# Editing a nanobody against an Actinomycetota thioredoxin family protein

The target was a thioredoxin family protein from Actinomycetota, possibly a single domain of the full protein, and the binder was a nanobody (VHH).

Target sequence: MRIDLLHVADCPNLVVSRDRVVMALGRAGAAATVHEREVTTPEEAERSGMSGSPTILIDGLDPFRGAGPSLTCRLYRSGDTVEGAPPLDALIEAFTR

Starting nanobody: QVKLQESGGGLVQPGGSLRLSCASSVPISRFNLMGWYRQAPGKQRELVAGITSTGITDYADSVKGRFTISRDDAKNTVFLQMNSLTTEDTAVYYCNAIALERGVYVFYWGQGTQVTVSS

Backbone model:
């Protein structure tokens, strides 16, 4: 399994996203390679599939179904809350499928 | 070269306690995650506990309330306090660390320490 963590320069949610990705991999027991990529242009966002920063791809597919290529901050819903990083439980579920 | 060395394993009776240590040859602030995995005979390696560089912890359901992971950055060491041990906790315990290096997450493993819970 290949995981890509796509982000813009100086993304404020990158540290928490890294933490959640590594914790979710440990919880899922999944064998994976994890790659971080900085995306700097709209053309790169389109080619890479980055739908706002950060974006997680599993084997090239966005499990959270982003709204389309973007260099802006991405929002993730967790119940009644909205945050700038994928929720840990949602990542665990996505890595176990 | 990153080296992880576990210590503190051994034989203990059910209901007893052990404290595992994992010493790193480099500052543990370099790692995004450090943790403990275990593998019992005939079973797959499973996560026991993890701690992030920011101090956020996570535990397997089977050990919640009994085990505590902690870190001491000044000693370059991560600890696992194991209380209320049962025979189901018998396994080789491995220290693990994950670091971002040149855009890729690199996994480091210790050689393991045996924990045996037996009356």
């Amino acid at each position: 399994m290949r995981i890509d963590l796509l982000h813009v320069a100086d993304c404020p949610n990158l540290v928490v996203s890294r933490d959640r990705v590594v914790m979710a991999l440990g919880r899922a027991g999944a064998a994976a390679t994890v790659h971080e990529r900085e995306v700097t242009t709209p053309e790169e966002a389109e080619r890479s599939g980055m739908s706002g920063s950060p974006t997680i791809l599993i084997d090239g597919l966005d499990p959270f179904r982003g709204a389309g290529p973007s260099l802006t901050c991405r929002l993730y819903r967790s119940g009644d809350t909205v945050e700038g990083a994928p929720p840990l439980d949602a990542l665990i579920e996505a890595f176990t499928r | 070269q990153v080296k992880l060395q576990e210590s503190g394993g051994g034989l203990v009776q059910p209901g007893g306690s052990l404290r595992l240590s994992c010493a790193s040859s480099v500052p543990i602030s370099r790692f995004n995650l450090m943790g403990w995995y275990r593998q019992a005979p005939g079973k797959q390696r499973e996560l026991v506990a993890g701690i992030t560089s920011t101090g956020i912890t996570d535990y397997a359901d089977s050990v919640k309330g009994r085990f505590t992971i902690s870190r001491d950055d000044a000693k370059n060491t991560v600890f696992l306090q194991m209380n209320s041990l049962t025979t189901e906790d018998t396994a080789v315990y491995y220290c693990n660390a994950i670091a971002l290096e040149r855009g890729v997450y690199v996994f480091y493993w210790g050689q393991g320490t045996q924990v045996t819970v037996s009356s």

The site on the target comprised helical residues (V15, R18, D19, V21, V22, M23, L25, G26 and R27) and strand residues (L5, A32, V34, H35 and E36). Numbering is sequential along each chain and follows no antibody scheme.

All structures and outcomes reported here were computed, not measured. Each candidate was made from, and compared with, the best design so far, called the template.

## T to D at position 52

T to D at position 52 was predicted to weaken binding greatly. In the template, this CDR2 threonine rested against target D19 and M23, whereas the candidate could not be placed reliably. A carboxylate beside target D19 probably introduced charge repulsion. The starting design remained the template.

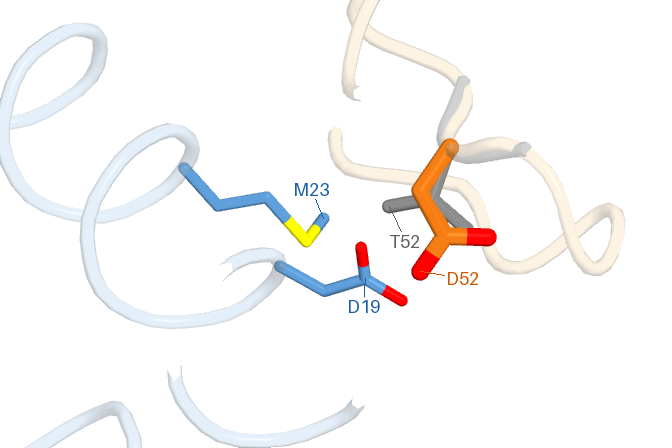
T to D at position 52, overlaid on the template's pose, with the old side chain gray, the new one orange and target D19 and M23 blue. Throughout, dashed lines are the polar contacts of just the one model drawn; the text counts only contacts that most of the models share.

## Y to K at position 105

Consider Y to K at position 105, which sharply worsened predicted binding. This CDR3 tyrosine had lain against target R18, V22, V34 and E36, paired its backbone with that of V34 and hydrogen-bonded to E36. Lysine gave no dependable pose, perhaps because a flexible, charged chain could not replace a broad ring. The edit was dropped.

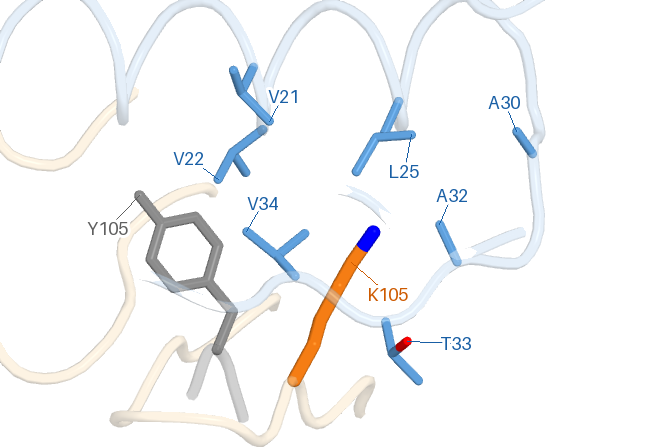
Y to K at position 105, with target V21, V22, L25 and V34.

## I to T at position 56

The verdict on I to T at position 56 was essentially unchanged predicted binding. Both side chains met target M23, so the smaller, more polar one apparently sufficed in this part of CDR2. Elsewhere, binder Y37 gained a hydrogen bond to the backbone of target G26, while binder I98 lost contact with target V22. The template was retained.

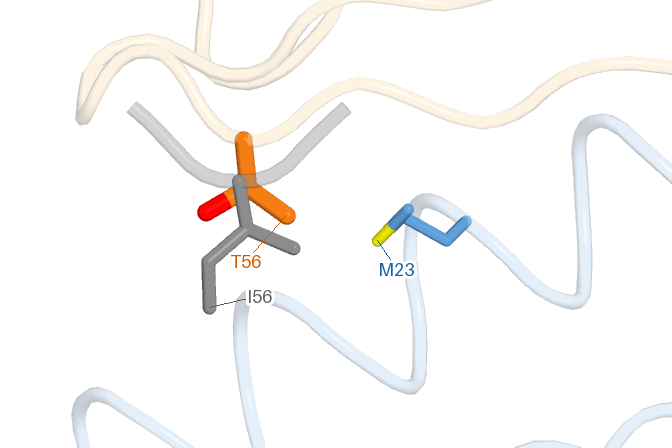
I to T at position 56, with target M23.

## D to S at position 58, Y to N at position 59 and Y to L at position 105

Together, D to S at position 58, Y to N at position 59 and Y to L at position 105 were predicted to weaken binding. Binder D58 had formed a salt bridge with target R27, which binder Y59 only grazed. The candidate lacked both that acidic group and the ring at position 105, and its placement was uncertain. No single edit could be blamed, and none was kept.

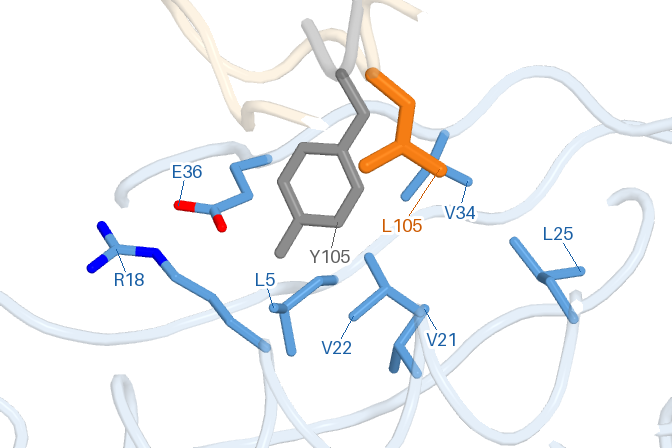
Y to L at position 105, overlaid on the template's pose, with target R18, V22, V34 and E36.

## D to E at position 58, L to F at position 100 and Y to V at position 105

Consider D to E at position 58, L to F at position 100 and Y to V at position 105, which jointly made predicted binding much worse. No reliable pose emerged. Glutamate preserved the charge facing target R27, and phenylalanine enlarged a side chain that had touched target E36. Losing the tyrosine was a plausible cause, although not an isolated one. The template stood.

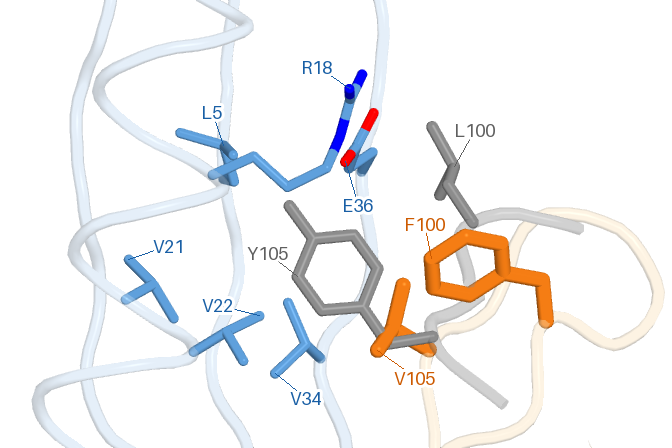
Y to V at position 105 and L to F at position 100, with target R18, V22, V34 and E36.

## I to R at position 98

The verdict on I to R at position 98 was greatly reduced predicted binding. The CDR3 isoleucine had made a nonpolar contact with target V22, and the arginine candidate had no trustworthy placement. A long, charged side chain was probably hard to accommodate against this hydrophobic spot. Isoleucine was retained.

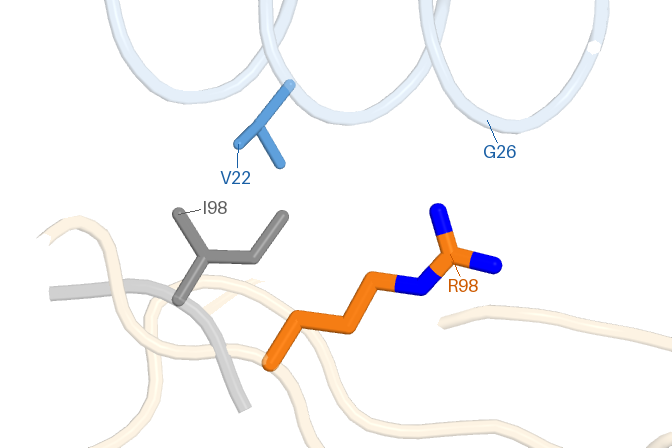
I to R at position 98, with target V22 and G26.

## Y to L at position 59

Y to L at position 59 had little effect on predicted binding. The tyrosine had only brushed target R27, and leucine made no consistent target contact, suggesting that this CDR2 position was peripheral. The edit was not carried forward.

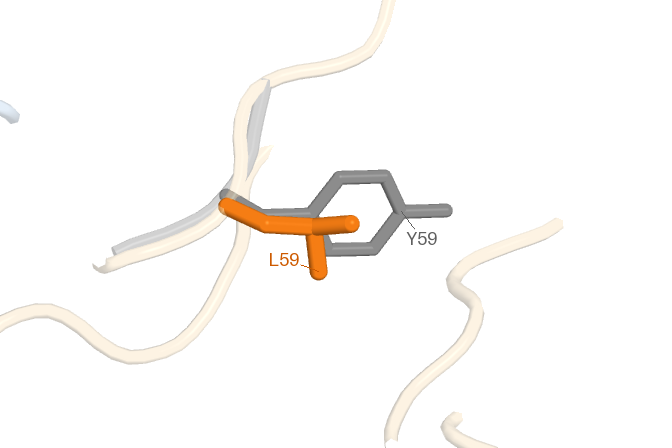
Y to L at position 59, with no target residue near enough to be drawn.

## Y to E at position 105

Consider Y to E at position 105, which severely worsened modelled binding. The tyrosine had spanned the target's helix and strand, whereas glutamate yielded no credible pose. It probably suffered both from losing the aromatic surface and from bringing a negative charge near target E36. The template was unchanged.

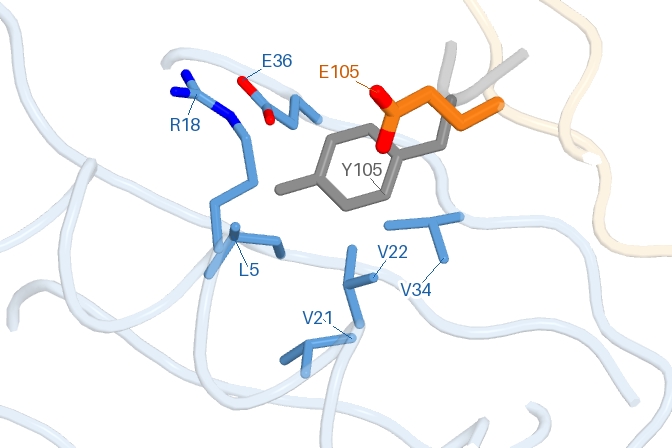
Y to E at position 105, with target R18, V22, V34 and E36.

## T to Q at position 57

The verdict on T to Q at position 57 was much the same predicted binding. Either residue made only glancing contact with target M23, so the longer polar side chain seemed to find nothing new to engage. The template kept its threonine.

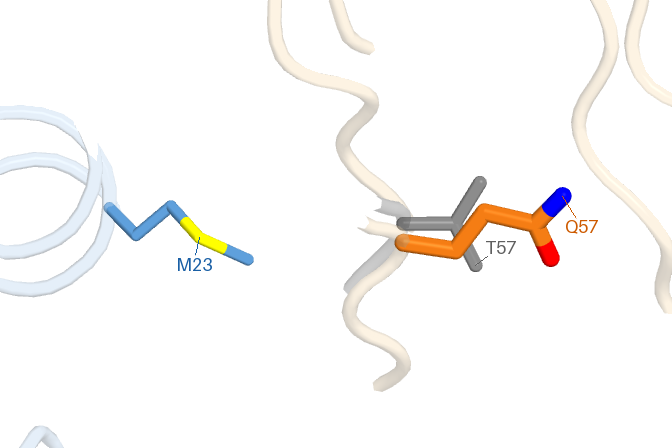
T to Q at position 57, with target M23.

## L to F at position 33

L to F at position 33 was predicted to improve binding greatly. This CDR1 residue lay against target V22 and M23 both before and after the edit. Since its partners were the same, the gain may have come from the larger, flatter ring covering the hydrophobic face of the helix more fully. This candidate became the template.

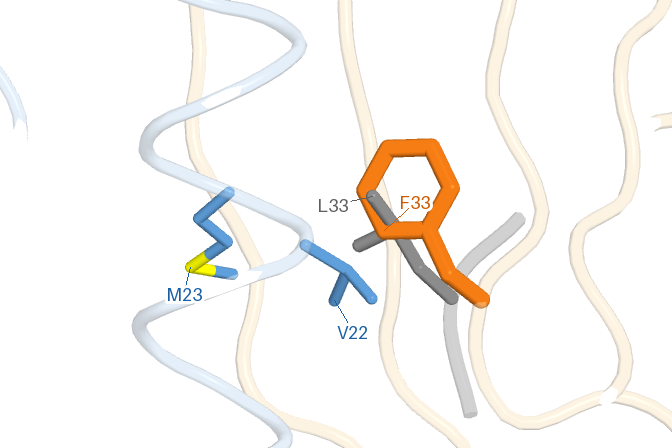
L to F at position 33, with target V22 and M23.

## D to K at position 58

Consider D to K at position 58, which worsened predicted binding. Contact with target M23 persisted, but the salt bridge to target R27 gave way to two positive charges in close proximity, and binder I98 lost contact with target V22. Lysine found a salt bridge to target D89, binder Y37 hydrogen-bonded to the backbone of target G26, and binder T54 settled against target D19. These gains apparently did not compensate, and the edit was discarded.

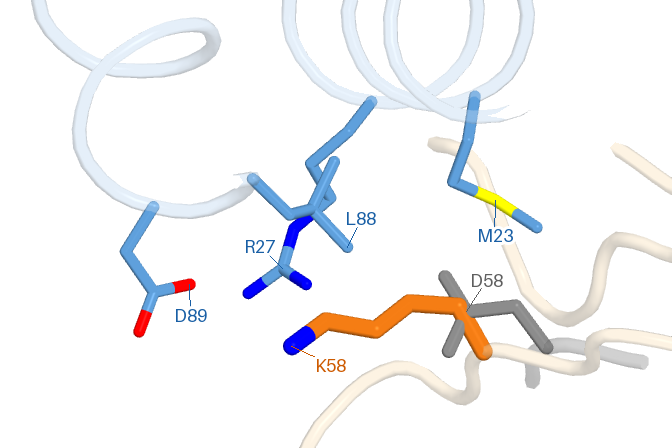
D to K at position 58, with target M23, R27, L88 and D89.

## N to L at position 32, I to T at position 56 and V to E at position 104

The verdict on N to L at position 32, I to T at position 56 and V to E at position 104 was greatly improved predicted binding. Binder N32 had skimmed target R18 and D19, whereas leucine reached target V22, plausibly extending the hydrophobic contact. Position 56 stayed marginal, position 104 stayed against target H35, and binder T52 gained a hydrogen bond to target D19. The credit could not be assigned to one edit, and all three entered the template.

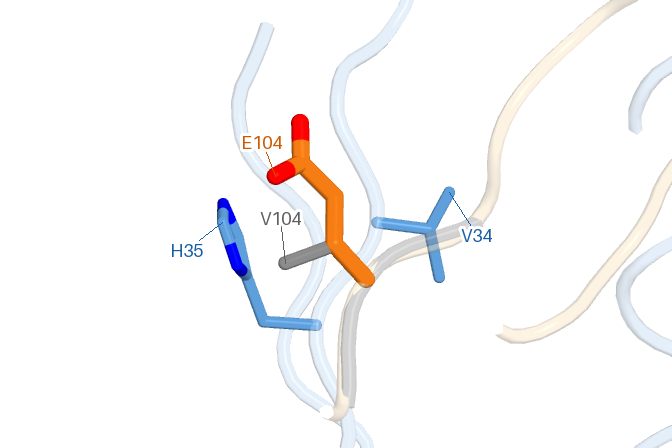
V to E at position 104, with target V34 and H35.

## F to W at position 33

F to W at position 33 had no clear effect on predicted binding. In this template, phenylalanine contacted target V22. Tryptophan reached target M23 as well, and binder T54 added a contact with target D19. The position evidently had room for a larger aromatic ring but drew no further benefit from it, so phenylalanine stayed.

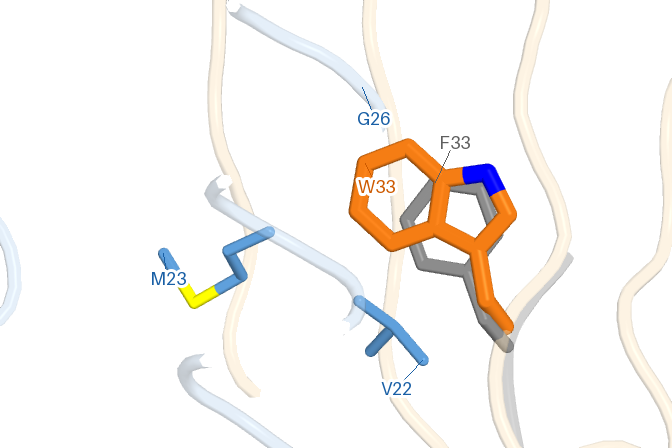
F to W at position 33, with target V22, M23 and G26.

## Y to I at position 105

Consider Y to I at position 105, which made computed binding far worse. The tyrosine had contacted target V22, V34 and E36, and without it the nanobody could not be positioned with confidence. Hydrophobicity alone therefore seemed insufficient, since isoleucine offered neither the ring's reach nor a hydroxyl. The template was retained.

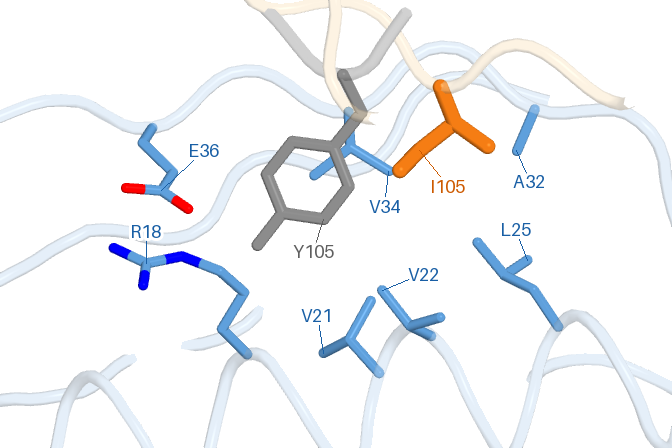
Y to I at position 105, with target R18, V22, V34 and E36.

## D to N at position 58, G to D at position 103 and E to A at position 104

The verdict on D to N at position 58, G to D at position 103 and E to A at position 104 was roughly unchanged predicted binding. Asparagine replaced the salt bridge to target R27 with a hydrogen bond, and position 103 kept its backbone bond to target E36. Alanine only grazed target V34 and H35, and binder T52 lost contact with target M23. Neither original acid appeared essential in this combination, which was not adopted.

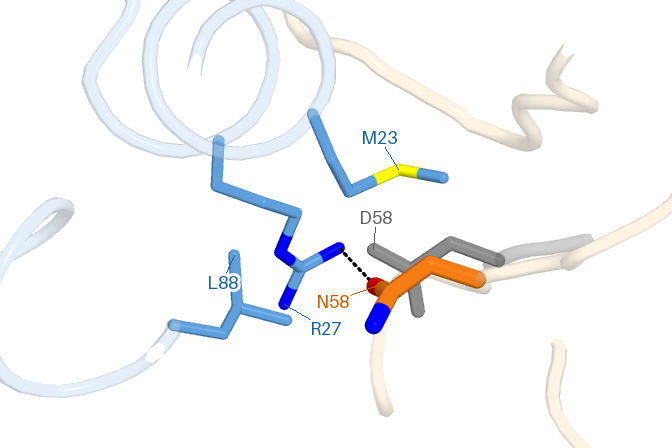
D to N at position 58, with target M23, R27 and L88.

## G to I at position 50, T to F at position 52 and E to Y at position 104

Together, G to I at position 50, T to F at position 52 and E to Y at position 104 were predicted to weaken binding greatly. Isoleucine made fuller contact with target M23, and tyrosine reached target T33 as well as H35. However, binder positions 52 and 54 both lost their hydrogen bonds to target D19, and binder L32 left target V22. The added bulk may have displaced these interactions, although no edit was isolated. All three were dropped.

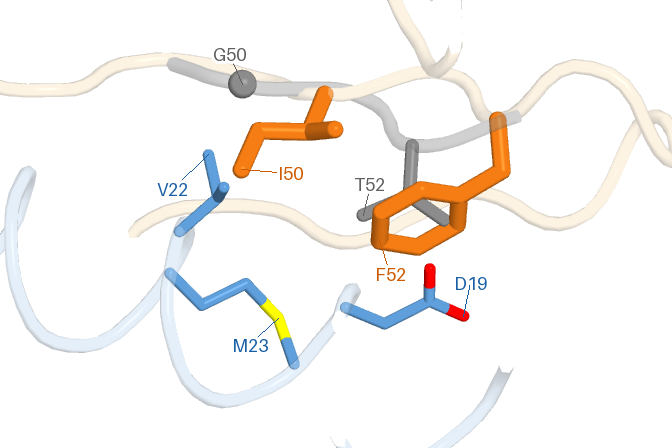
T to F at position 52 and G to I at position 50, with target D19, V22 and M23.

## L to G at position 32, F to G at position 33 and T to G at position 52

Consider L to G at position 32, F to G at position 33 and T to G at position 52, which together sharply worsened predicted binding. Both CDR1 contacts with target V22 vanished, and position 52 merely brushed target D19 and M23. New hydrogen bonds from binder S53 and T54 to target D19 apparently could not replace the lost side chains, and the glycines may also have loosened the loops. The template stood.

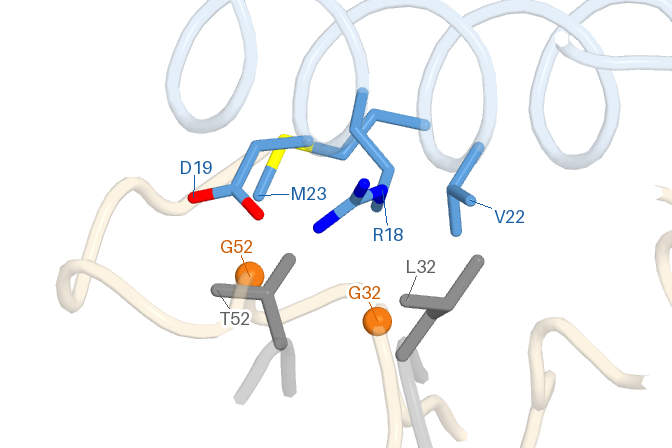
T to G at position 52 and L to G at position 32, with target R18, D19, V22 and M23.

## G to A at position 103

The verdict on G to A at position 103 was no appreciable change in predicted binding. The backbone hydrogen bond to target E36 survived, as it had with aspartate, and binder T54 gained a contact with target D19. A main-chain interaction probably made few demands on this side chain. Glycine was retained.

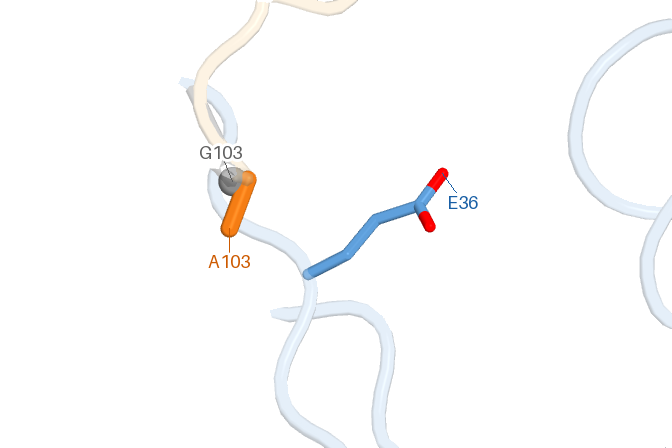
G to A at position 103, with target E36.

## The final design and the preferences of the target

The best design carried N to L at position 32, L to F at position 33, I to T at position 56 and V to E at position 104. It was predicted to bind far better than the starting nanobody, and its interface was modelled with confidence.

Final nanobody: QVKLQESGGGLVQPGGSLRLSCASSVPISRFLFMGWYRQAPGKQRELVAGITSTGTTDYADSVKGRFTISRDDAKNTVFLQMNSLTTEDTAVYYCNAIALERGEYVFYWGQGTQVTVSS

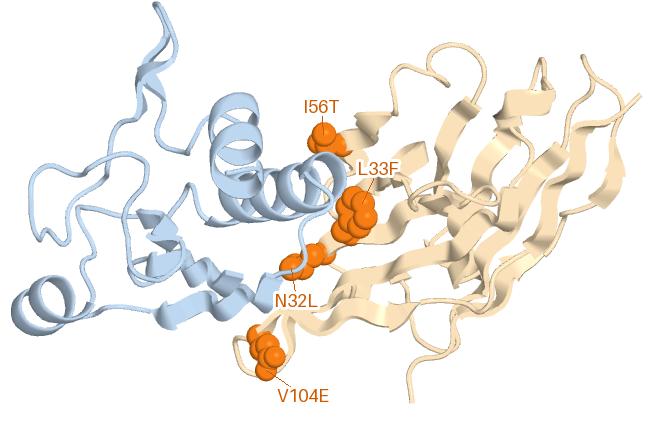
The whole final complex, with the target pale blue, the binder pale orange and the side chains that differ from the start as orange spheres.

The predictions favored hydrophobic coverage of target V22, supplied by an aromatic residue at binder position 33, isoleucine at 98 and, less certainly, leucine at 32. They favored tyrosine at binder position 105, linking the helix to target V34 and E36, over every replacement tried. Around this core, they favored small hydroxyl-bearing residues at binder positions 52 and 54 to hydrogen-bond with target D19, and aspartate, or possibly asparagine, at 58 to meet target R27. Binder positions 56, 57, 59 and 103 tolerated the substitutions tested singly.

The predictions argued against an acid at binder position 52, a positive charge at 58 or 98, and loss of the tyrosine at 105. On the evidence of combined edits, they also disfavored crowding positions 50 and 52 with bulky groups or stripping the side chains that covered the target helix.